# Reading an antibody interface on a stress-response A/B barrel protein

A glutamine on one of the target's helices lies where the two chains of an antibody Fv meet, touched by a loop from each. The target is a stress-response A/B barrel domain-containing protein from leotiomyceta, possibly a single domain of it. Every structure and binding effect described here comes from prediction, not from laboratory measurement.

Target: MPITRVTMFKIPDPEHQKQVLEKYKSLAKEAMKDGKLYILSLTAGRPHDDPRRKGYTVTAISRFASMEDMQYYDSQCAAHASLKQFVGPLKEDVMTVFFEADVEA

Starting Fv: VH: QVQLQQSGPRLVRPSQTLSLTCAISGDSITNKDSTWNWIRQSPSRGLEWLGYTYAGGFVFNDYAVSVKSRITVNPDTSRNQFTLQLNSVTPEDTALYYCARYHVEGGFDYWGQGTLVTVSS VL: QSALTQPASVSGSPGQSITISCTGTSSDASGSGGVSWYQQHPDKAPKVLLYYNNKRASGVSSRFSGSKSGNTASLTISGLQAEDQADYHCSSDPGEDPPVFGGGTKLTVL

A model of the two together, with the target as the first chain:
């Protein structure tokens, strides 16, 4: 079953936000499992300045063919590990959720 | 062959600053896939991660909450080395201090030789 | 902050297999991220054995293997040898949060 993953970061500095988005751009091209691209889709951007964003300033949405691929992304993907270490000191908060779609319209 | 060589004083008096240096050979401190870390070890606390520096573009650091108010880790790209400064030390800071490289394709794969630092009057 | 819990000691006989556990405390029941394992002989710096739960570092014997299920990681040493007698440490792989080391496990080969 495909897995959708949503990650949101509170990154207050706009320059850091741009740099994190550039890391996501590199991630989308470089992330490999067994020598093959495995992320089905990846979209990242900056939430518009709306109070409902609650200080979250970078969002990434990714899709994986299976829970196994999502877990690989989480704990064994070097490209993702590089991004995570880059973001760590720049963020004030992070929220990550992942799910199988209960509704597809 | 990556090697990490530590230097610095082994005896520090309470309230002073503990300063150590780690020199890197066989790799660059600007490696984009690596962070450069300080880790200490004592019988009572085991291995304890203290902080790192990353210099693979702009420089950023992260520190353990337990020492965050007292610690600084700085890269020196011209000498290919990095330093630890731990302010206001107490006897509880007595430990064996290691520098270590963390690499995304290898974990903490290279460690310095260790420096036993004693904090006493 | 969060602790990784290891048994204080384990023992085994030459030729046997042993397993060392590493359990993270978590408010998240699923546990996330990877775990690394380090071997430390007396008076020496730690040496990486495994990273990303089960990937062996360069030059490490295939007798060392790892797994993770939920928030518990395991290091298995098969065909136990006298030189395997050492301390073993687990560590959370760095991610958005900094790494944390477990308390260590002393392995005695009898």
């Amino acid at each position: 079953m495909p897995i959708t993953r949503v990650t949101m970061f509170k990154i207050p500095d706009p320059e850091h936000q741009k740099q994190v988005l550039e890391k996501y751009k590199s991630l989308a091209k470089e992330a490999m499992k067994d020598g093959k691209l495995y992320i089905l889709s990846l979209t990242a951007g900056r939430p518009h300045d709306d109070p409902r964003r609650k200080g979250y300033t970078v969002t990434a949405i990714s899709r994986f063919a299976s829970m196994e691929d999502m877990q690989y992304y989480d704990s064994q993907c070097a490209a993702h590990a590089s991004l995570k270490q880059f973001v760590g000191p720049l963020k004030e908060d992070v929220m990550t959720v992942f799910f199988e779609a209960d509704v597809e319209a | 062959q990556v090697q990490l060589q530590q230097s610095g004083p082994r005896l520090v008096r309470p309230s002073q600053t503990l300063s150590l240096t780690c020199a890197i050979s066989g790799d660059s401190i600007t490696n984009k896939d690596s962070t450069w870390n300080w880790i200490r070890q004592s019988p009572s606390r085991g291995l304890e991660w203290l902080g790192y520096t990353y210099a693979g573009g702009f420089v950023f650091n992260d520190y353990a909450v337990s020492v965050k108010s007292r610690i600084t880790v700085n890269p020196d790209t011209s000498r290919n080395q990095f330093t630890l400064q731990l302010n206001s030390v107490t006897p509880e800071d007595t430990a064996l201090y290691y520098c270590a490289r963390y690499h995304v394709e290898g974990g903490f794969d290279y460690w310095g030789q260790g420096t036993l630092v004693t904090v006493s009057s | 902050q969060s602790a990784l819990t290891q048994p204080a000691s384990v023992s085994g006989s030459p030729g046997q297999s042993i397993t060392i556990s590493c359990t993270g405390t978590s408010s998240d029941a699923s546990g996330s991220g990877g775990v690394s394992w380090y071997q430390q002989h007396p008076d020496k710096a730690p040496k990486v054995l495994l990273y990303y739960n089960n990937k062996r570092a360069s030059g490490v014997s295939s007798r060392f293997s790892g797994s993770k299920s939920g928030n518990t990681a395991s290091l298995t040493i098969s065909g136990l040898q006298a030189e395997d007698q050492a301390d073993y440490h687990c560590s959370s792989d760095p991610g958005e949060d900094p790494p944390v080391f477990g308390g260590g496990t002393k392995l005695t080969v009898l």

Numbering runs sequentially along each chain. Binder residues carry a VH or VL label, and unlabelled residues belong to the target. The glutamine is Q85, and the starting interface also includes Q19 and much of the stretch from Q76 to K91. Each mutant is made from, and compared with, the best design so far, called the template.

## VL G95Q

VL G95, in CDR-L3, grazes K84 and Q85. The VL G95Q variant is predicted to bind the target worse. It yields no reliable pose, so the cause is uncertain, but the loop may need glycine's small size or backbone freedom.

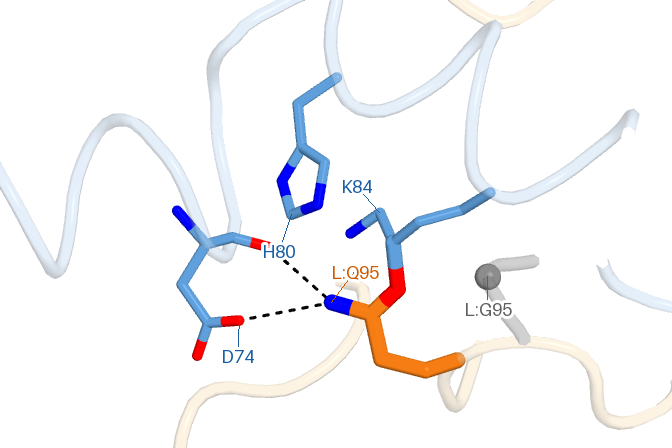
VL G95Q near D74, H80 and K84, with the old residue gray, the new one orange and target residues blue. Dashes in these pictures mark polar contacts in a single prediction; the text goes by what most predictions agree on, which may be fewer bonds.

## VH Y52F/VL G95S

VH Y52, in CDR-H2, lightly touches Q85 and P89, while VL G95 brushes K84 and Q85. The pair is a predicted setback, and the complex cannot be placed with confidence. Even serine may be too much at VL 95, although the lost tyrosine hydroxyl could equally be responsible.

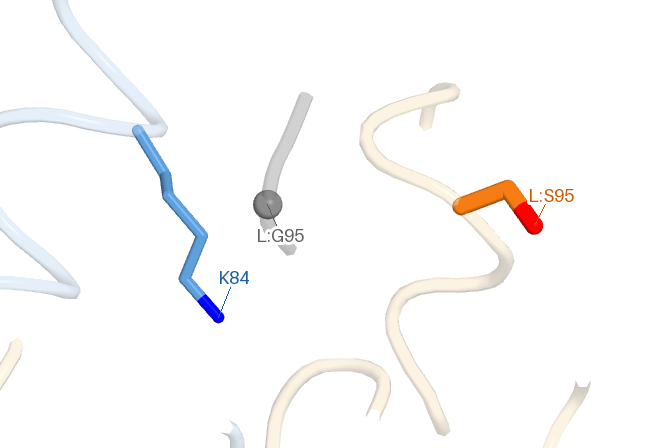
VL G95S near K84, with the mutant laid onto the template's pose.

## VL N53D

VL N53, in CDR-L2, just reaches S75. With aspartate installed, the Fv is expected to be an inferior binder. No dependable pose emerges, but the two side chains are so alike in shape that the added negative charge is a plausible cause.

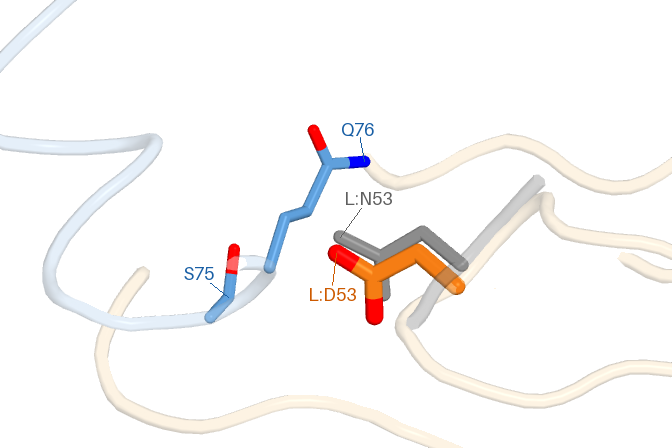
VL N53D beside S75 and Q76.

## VL S32Y/G34S

In CDR-L1, VL S32 skims D74 and VL G34 skims S75. With both enlarged, the modelled binder holds the target less firmly. Its placement is uncertain. This edge of the site may have little spare room, but the substitutions cannot be judged separately.

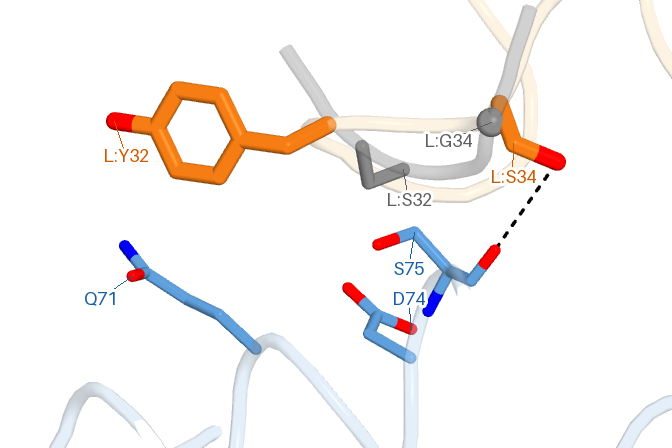
VL S32Y/G34S with Q71, D74 and S75.

## VH V104I

VH V104, in CDR-H3, rests against the helical residues A81 and S82. The computed effect of isoleucine on binding is favorable, and this mutant becomes the template. VH I104 touches the same residues, so its extra methylene group probably fills the existing space more snugly while preserving valine's branched shape.

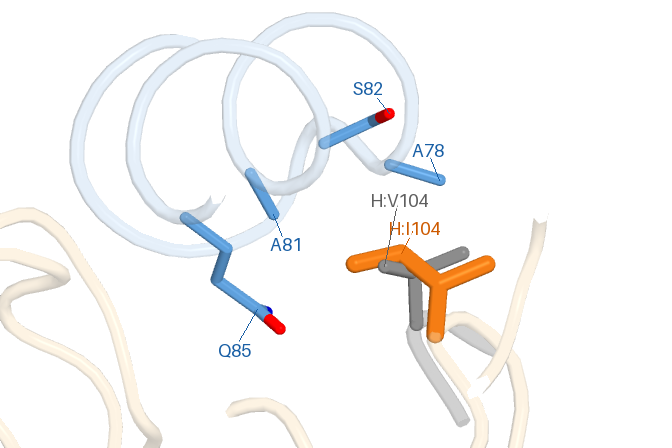
VH V104I facing A78, A81, S82 and Q85.

## VL Y52A

VL Y52, in CDR-L2, lies against Q76, A78 and A81, and its backbone hydrogen-bonds to Q76. The alanine variant is predicted to bind far worse, with no trustworthy pose. Alanine retains the backbone groups needed for that bond, so the likelier loss is the broad ring, which suits a surface of small alanine side chains.

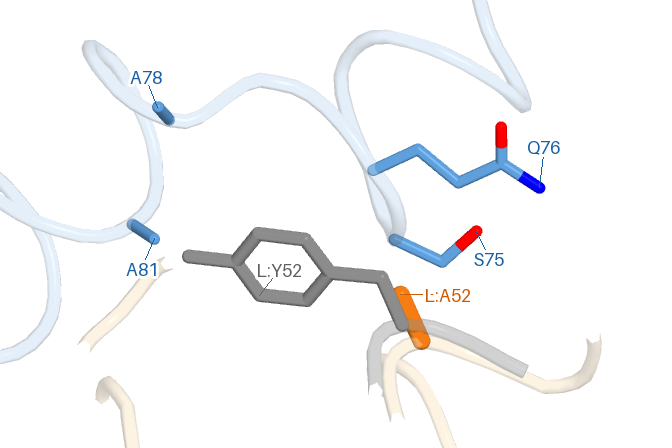
VL Y52A with S75, Q76, A78 and A81.

## VH F58Y

VH F58, in CDR-H2, contacts Q19 and F86. The prediction for tyrosine is a large setback, and the binding geometry is left unresolved. Only a hydroxyl has been added, which suggests that the ring's tip has no space for it or no partner to satisfy it.

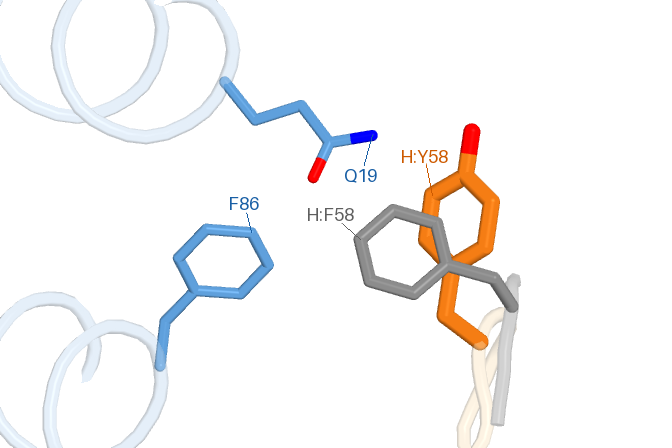
VH F58Y beside Q19 and F86.

## VH F58V

Here valine replaces the same VH F58 ring that meets Q19 and F86. With valine installed, the Fv is expected to be a superior binder, and the substitution joins the template. VH V58 makes no persistent target contact at this stage, so contacts do not explain the gain. Taken with the tyrosine result, it suggests that bulk here hinders the fit.

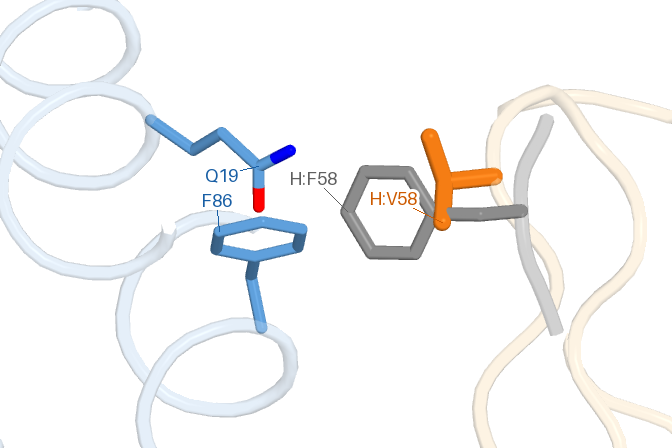
VH F58V beside Q19 and F86.

## VL P94L

VL P94, in CDR-L3, leans on Q85. With leucine, the modelled binder holds the target about as firmly, and the template keeps proline. VL L94 still lies against Q85 and adds a backbone hydrogen bond to it, while VL Y52 loses touch with A81. The gain and loss may cancel.

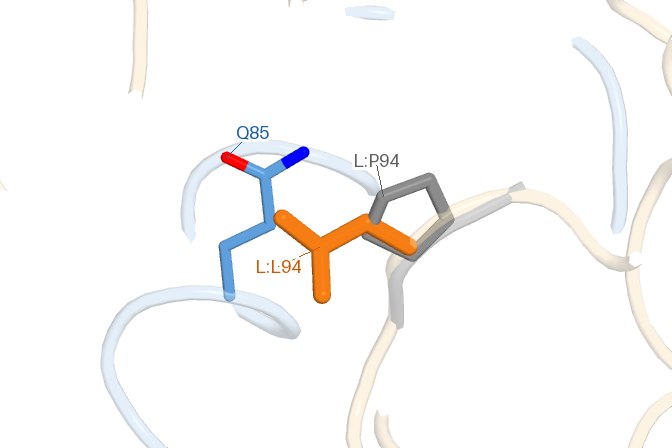
VL P94L next to Q85.

## VL P94D

VL P94, resting on Q85, now becomes aspartate. The predicted effect is strongly detrimental, and no pose is convincing. Since both proline and leucine are tolerated, the position probably needs a nonpolar side chain. A carboxylate is costly to shield from water.

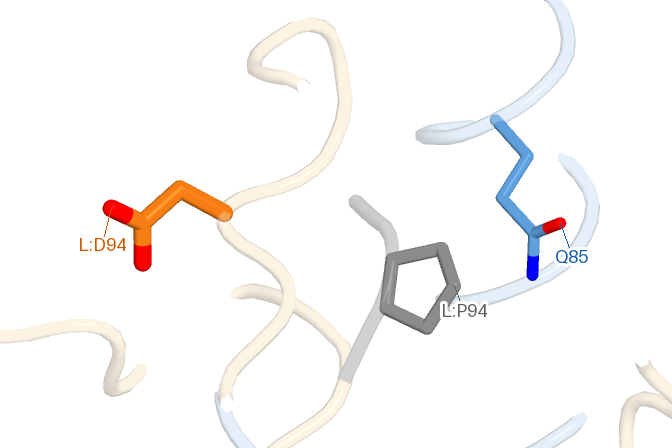
VL P94D next to Q85, with the mutant laid onto the template's pose.

## VL Y52Q/E96N

VL Y52 covers Q76, A78 and A81, and VL E96, in CDR-L3, lies along K84 and K91. Their backbones hydrogen-bond to Q76 and K91, respectively. The double variant is predicted to bind far worse and cannot be positioned reliably. Losing the ring could suffice, as VL Y52A suggests, but removing a negative charge beside the lysines may contribute.

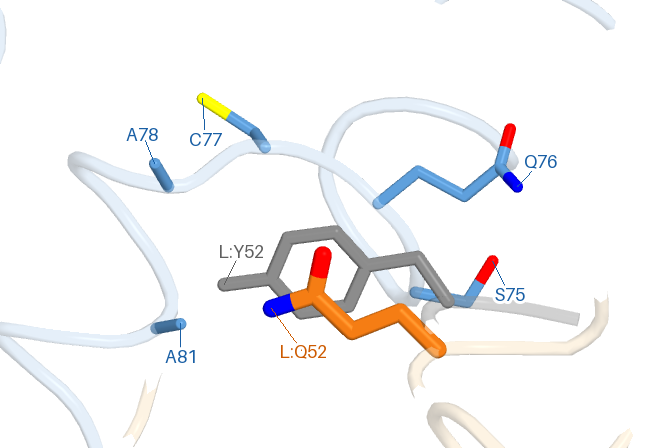
VL Y52Q with S75, Q76, C77, A78 and A81.

## VL Y52R/N53G

VL Y52 has the same contacts with Q76, A78 and A81, and in this template VL N53 hydrogen-bonds to S75. Replacing both is a large computed setback.

VL R52 lies on Q76 and A78 and hydrogen-bonds to the Q76 backbone, but VL G53 has no lasting contact. VH T35 gains Q85, while VL P94 leaves it, VH E105 leaves A78, and VL N54 loses its bond to Q76. The pair seems to disturb how both chains sit.

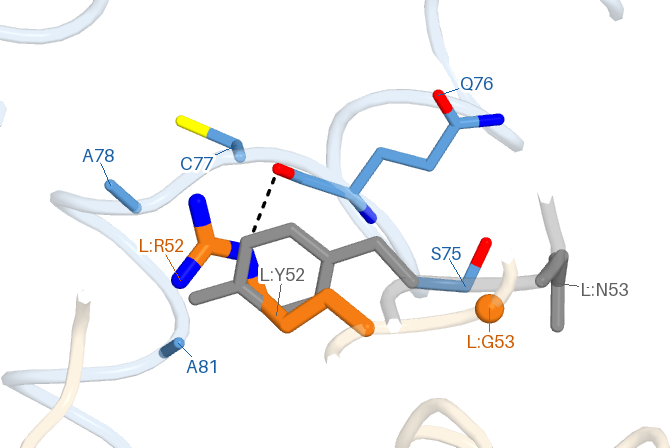
VL Y52R/N53G with S75, Q76, C77, A78 and A81.

## VL E96Y

VL E96 contacts K84 and K91, with a backbone hydrogen bond to the latter. With tyrosine installed, the Fv is predicted to be a superior binder and becomes the template.

VL Y96 keeps touching both lysines and also reaches helical V87 and the strand residues F9 and V94. Burying a ring in this largely nonpolar patch probably outweighs losing the backbone bond and the salt bridge from VL D97 to K91. Lysines need not call for an acidic partner, since their long hydrocarbon stems also make good packing surfaces.

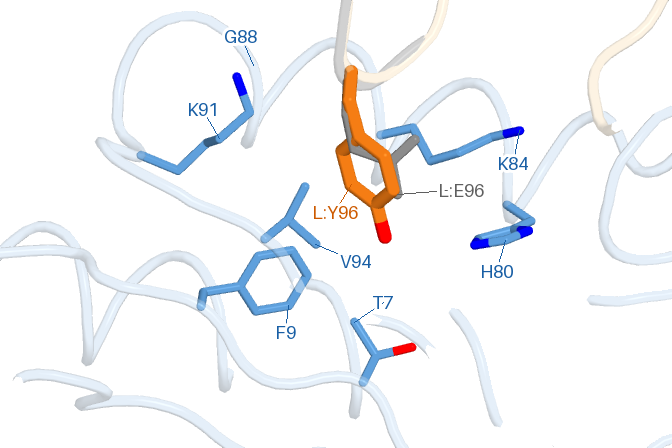
VL E96Y among T7, F9, H80, K84, G88, K91 and V94.

## VH I104V

VH I104 now spans A78, A81 and S82. With valine restored, the modelled binder holds the target less firmly, so the template is unchanged. VH V104 keeps A78 and S82 but loses A81. New contacts of VH F60 with P89 and VH Y102 with Q85 apparently do not make up for the smaller side chain.

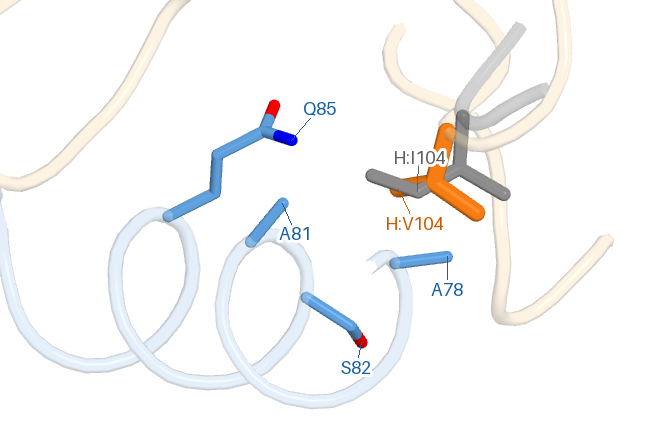
VH I104V facing A78, A81, S82 and Q85.

## VH F60G/I104V

VH F60, in CDR-H2, sits against F86, and VH I104 against A78, A81 and S82. The predicted effect of shrinking both is favorable, and both substitutions enter the template.

VH G60 only grazes P89, and VH V104 touches A78 and A81. CDR-H1 now engages the helix: VH D33 hydrogen-bonds to S82, the VH S34 backbone bonds to Q85, and VH T35 rests on Q85. Meanwhile VL Y52 loses A78 and VL P94 loses Q85.

Because VH I104V alone fares worse on the same template, the gain points to VH F60G. Removing the ring may let VH settle differently, bringing CDR-H1 within reach.

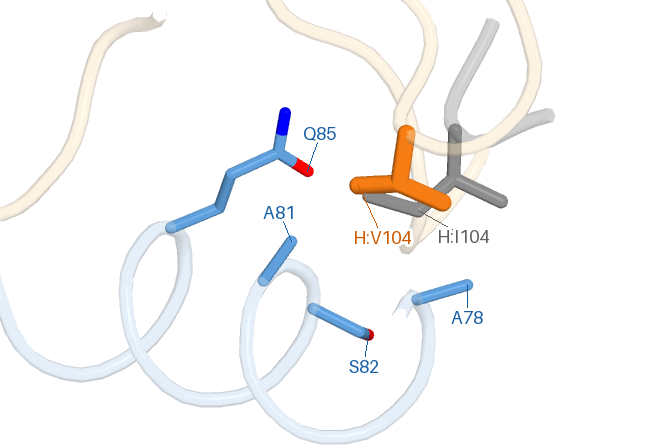
The VH I104V substitution of the double mutant, with A78, A81, S82 and Q85.

## VH A55V/VL Y96D

VH A55, in CDR-H2, has no regular target contact, whereas VL Y96 nestles among F9, K84, V87, K91 and V94. This variant is predicted to bind worse.

VL D96 retains only V94, and VH V55 makes no stable contact either. VH V58 trades H16 for F86, and VH V104 loses A78. The lost aromatic packing is the likelier cause, though an indirect effect of VH A55V cannot be excluded.

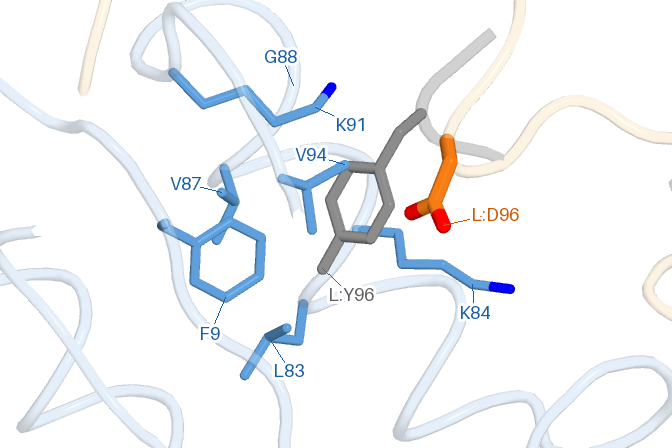
VL Y96D among F9, L83, K84, V87, G88, K91 and V94.

## VL Y52R

In this template, VL Y52 lies against Q76 and bonds to it through its own backbone. Arginine is a predicted setback, so tyrosine stays.

VL R52 keeps those interactions, adds a hydrogen bond to the Q76 backbone and reaches A78. VL Y96 also gains a backbone bond to K91. However, VH V104 and VH E105 both lose A78, suggesting that the long, charged side chain displaces CDR-H3. Added hydrogen bonds do not guarantee a better interface.

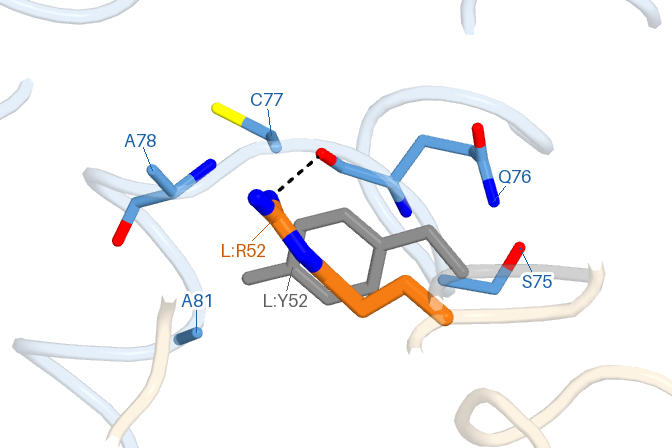
VL Y52R with S75, Q76, C77, A78 and A81.

## What the target wants from a binder

The best design overall carries VH F58V/F60G and VL E96Y, with VH 104 back at its original valine. It is predicted to bind far better than the starting Fv, and its interface is modelled with confidence.

Best design: VH: QVQLQQSGPRLVRPSQTLSLTCAISGDSITNKDSTWNWIRQSPSRGLEWLGYTYAGGVVGNDYAVSVKSRITVNPDTSRNQFTLQLNSVTPEDTALYYCARYHVEGGFDYWGQGTLVTVSS VL: QSALTQPASVSGSPGQSITISCTGTSSDASGSGGVSWYQQHPDKAPKVLLYYNNKRASGVSSRFSGSKSGNTASLTISGLQAEDQADYHCSSDPGYDPPVFGGGTKLTVL

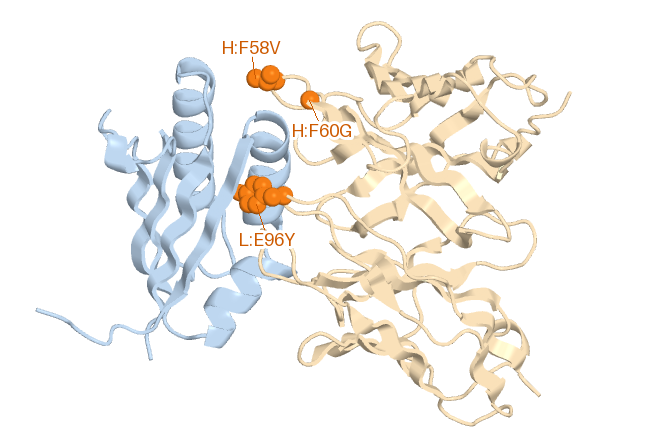
The whole complex, with the target pale blue, the binder pale orange and the side chains that differ from the start as orange spheres.

The predictions favor a tyrosine on each side of the site: VL Y96 in the patch formed by F9, V87, V94 and the flanking lysines, and VL Y52 against Q76, supported by a hydrogen bond from VL N54. Near A78 and A81 they favor a branched nonpolar residue at VH 104. Isoleucine beats valine while VH F60 is present, but is untested alongside VH G60.

They also favor small residues in CDR-H2. With VH V58 and VH G60, the valine meets H16 and L90, VH Y54 lies on Q85 and F86, and the polar CDR-H1 residues engage S82 and Q85. VH K32 sits close to the like-charged K23, a possible liability that no mutant tests.

The predictions disfavor tyrosine at VH 58, aspartate at VL 53 or VL 94, and loss of either VL tyrosine ring. VL 94 accepts proline or leucine, and VL 95 is best left as glycine. Enlarging VL S32 and VL G34 together is also expected to weaken binding.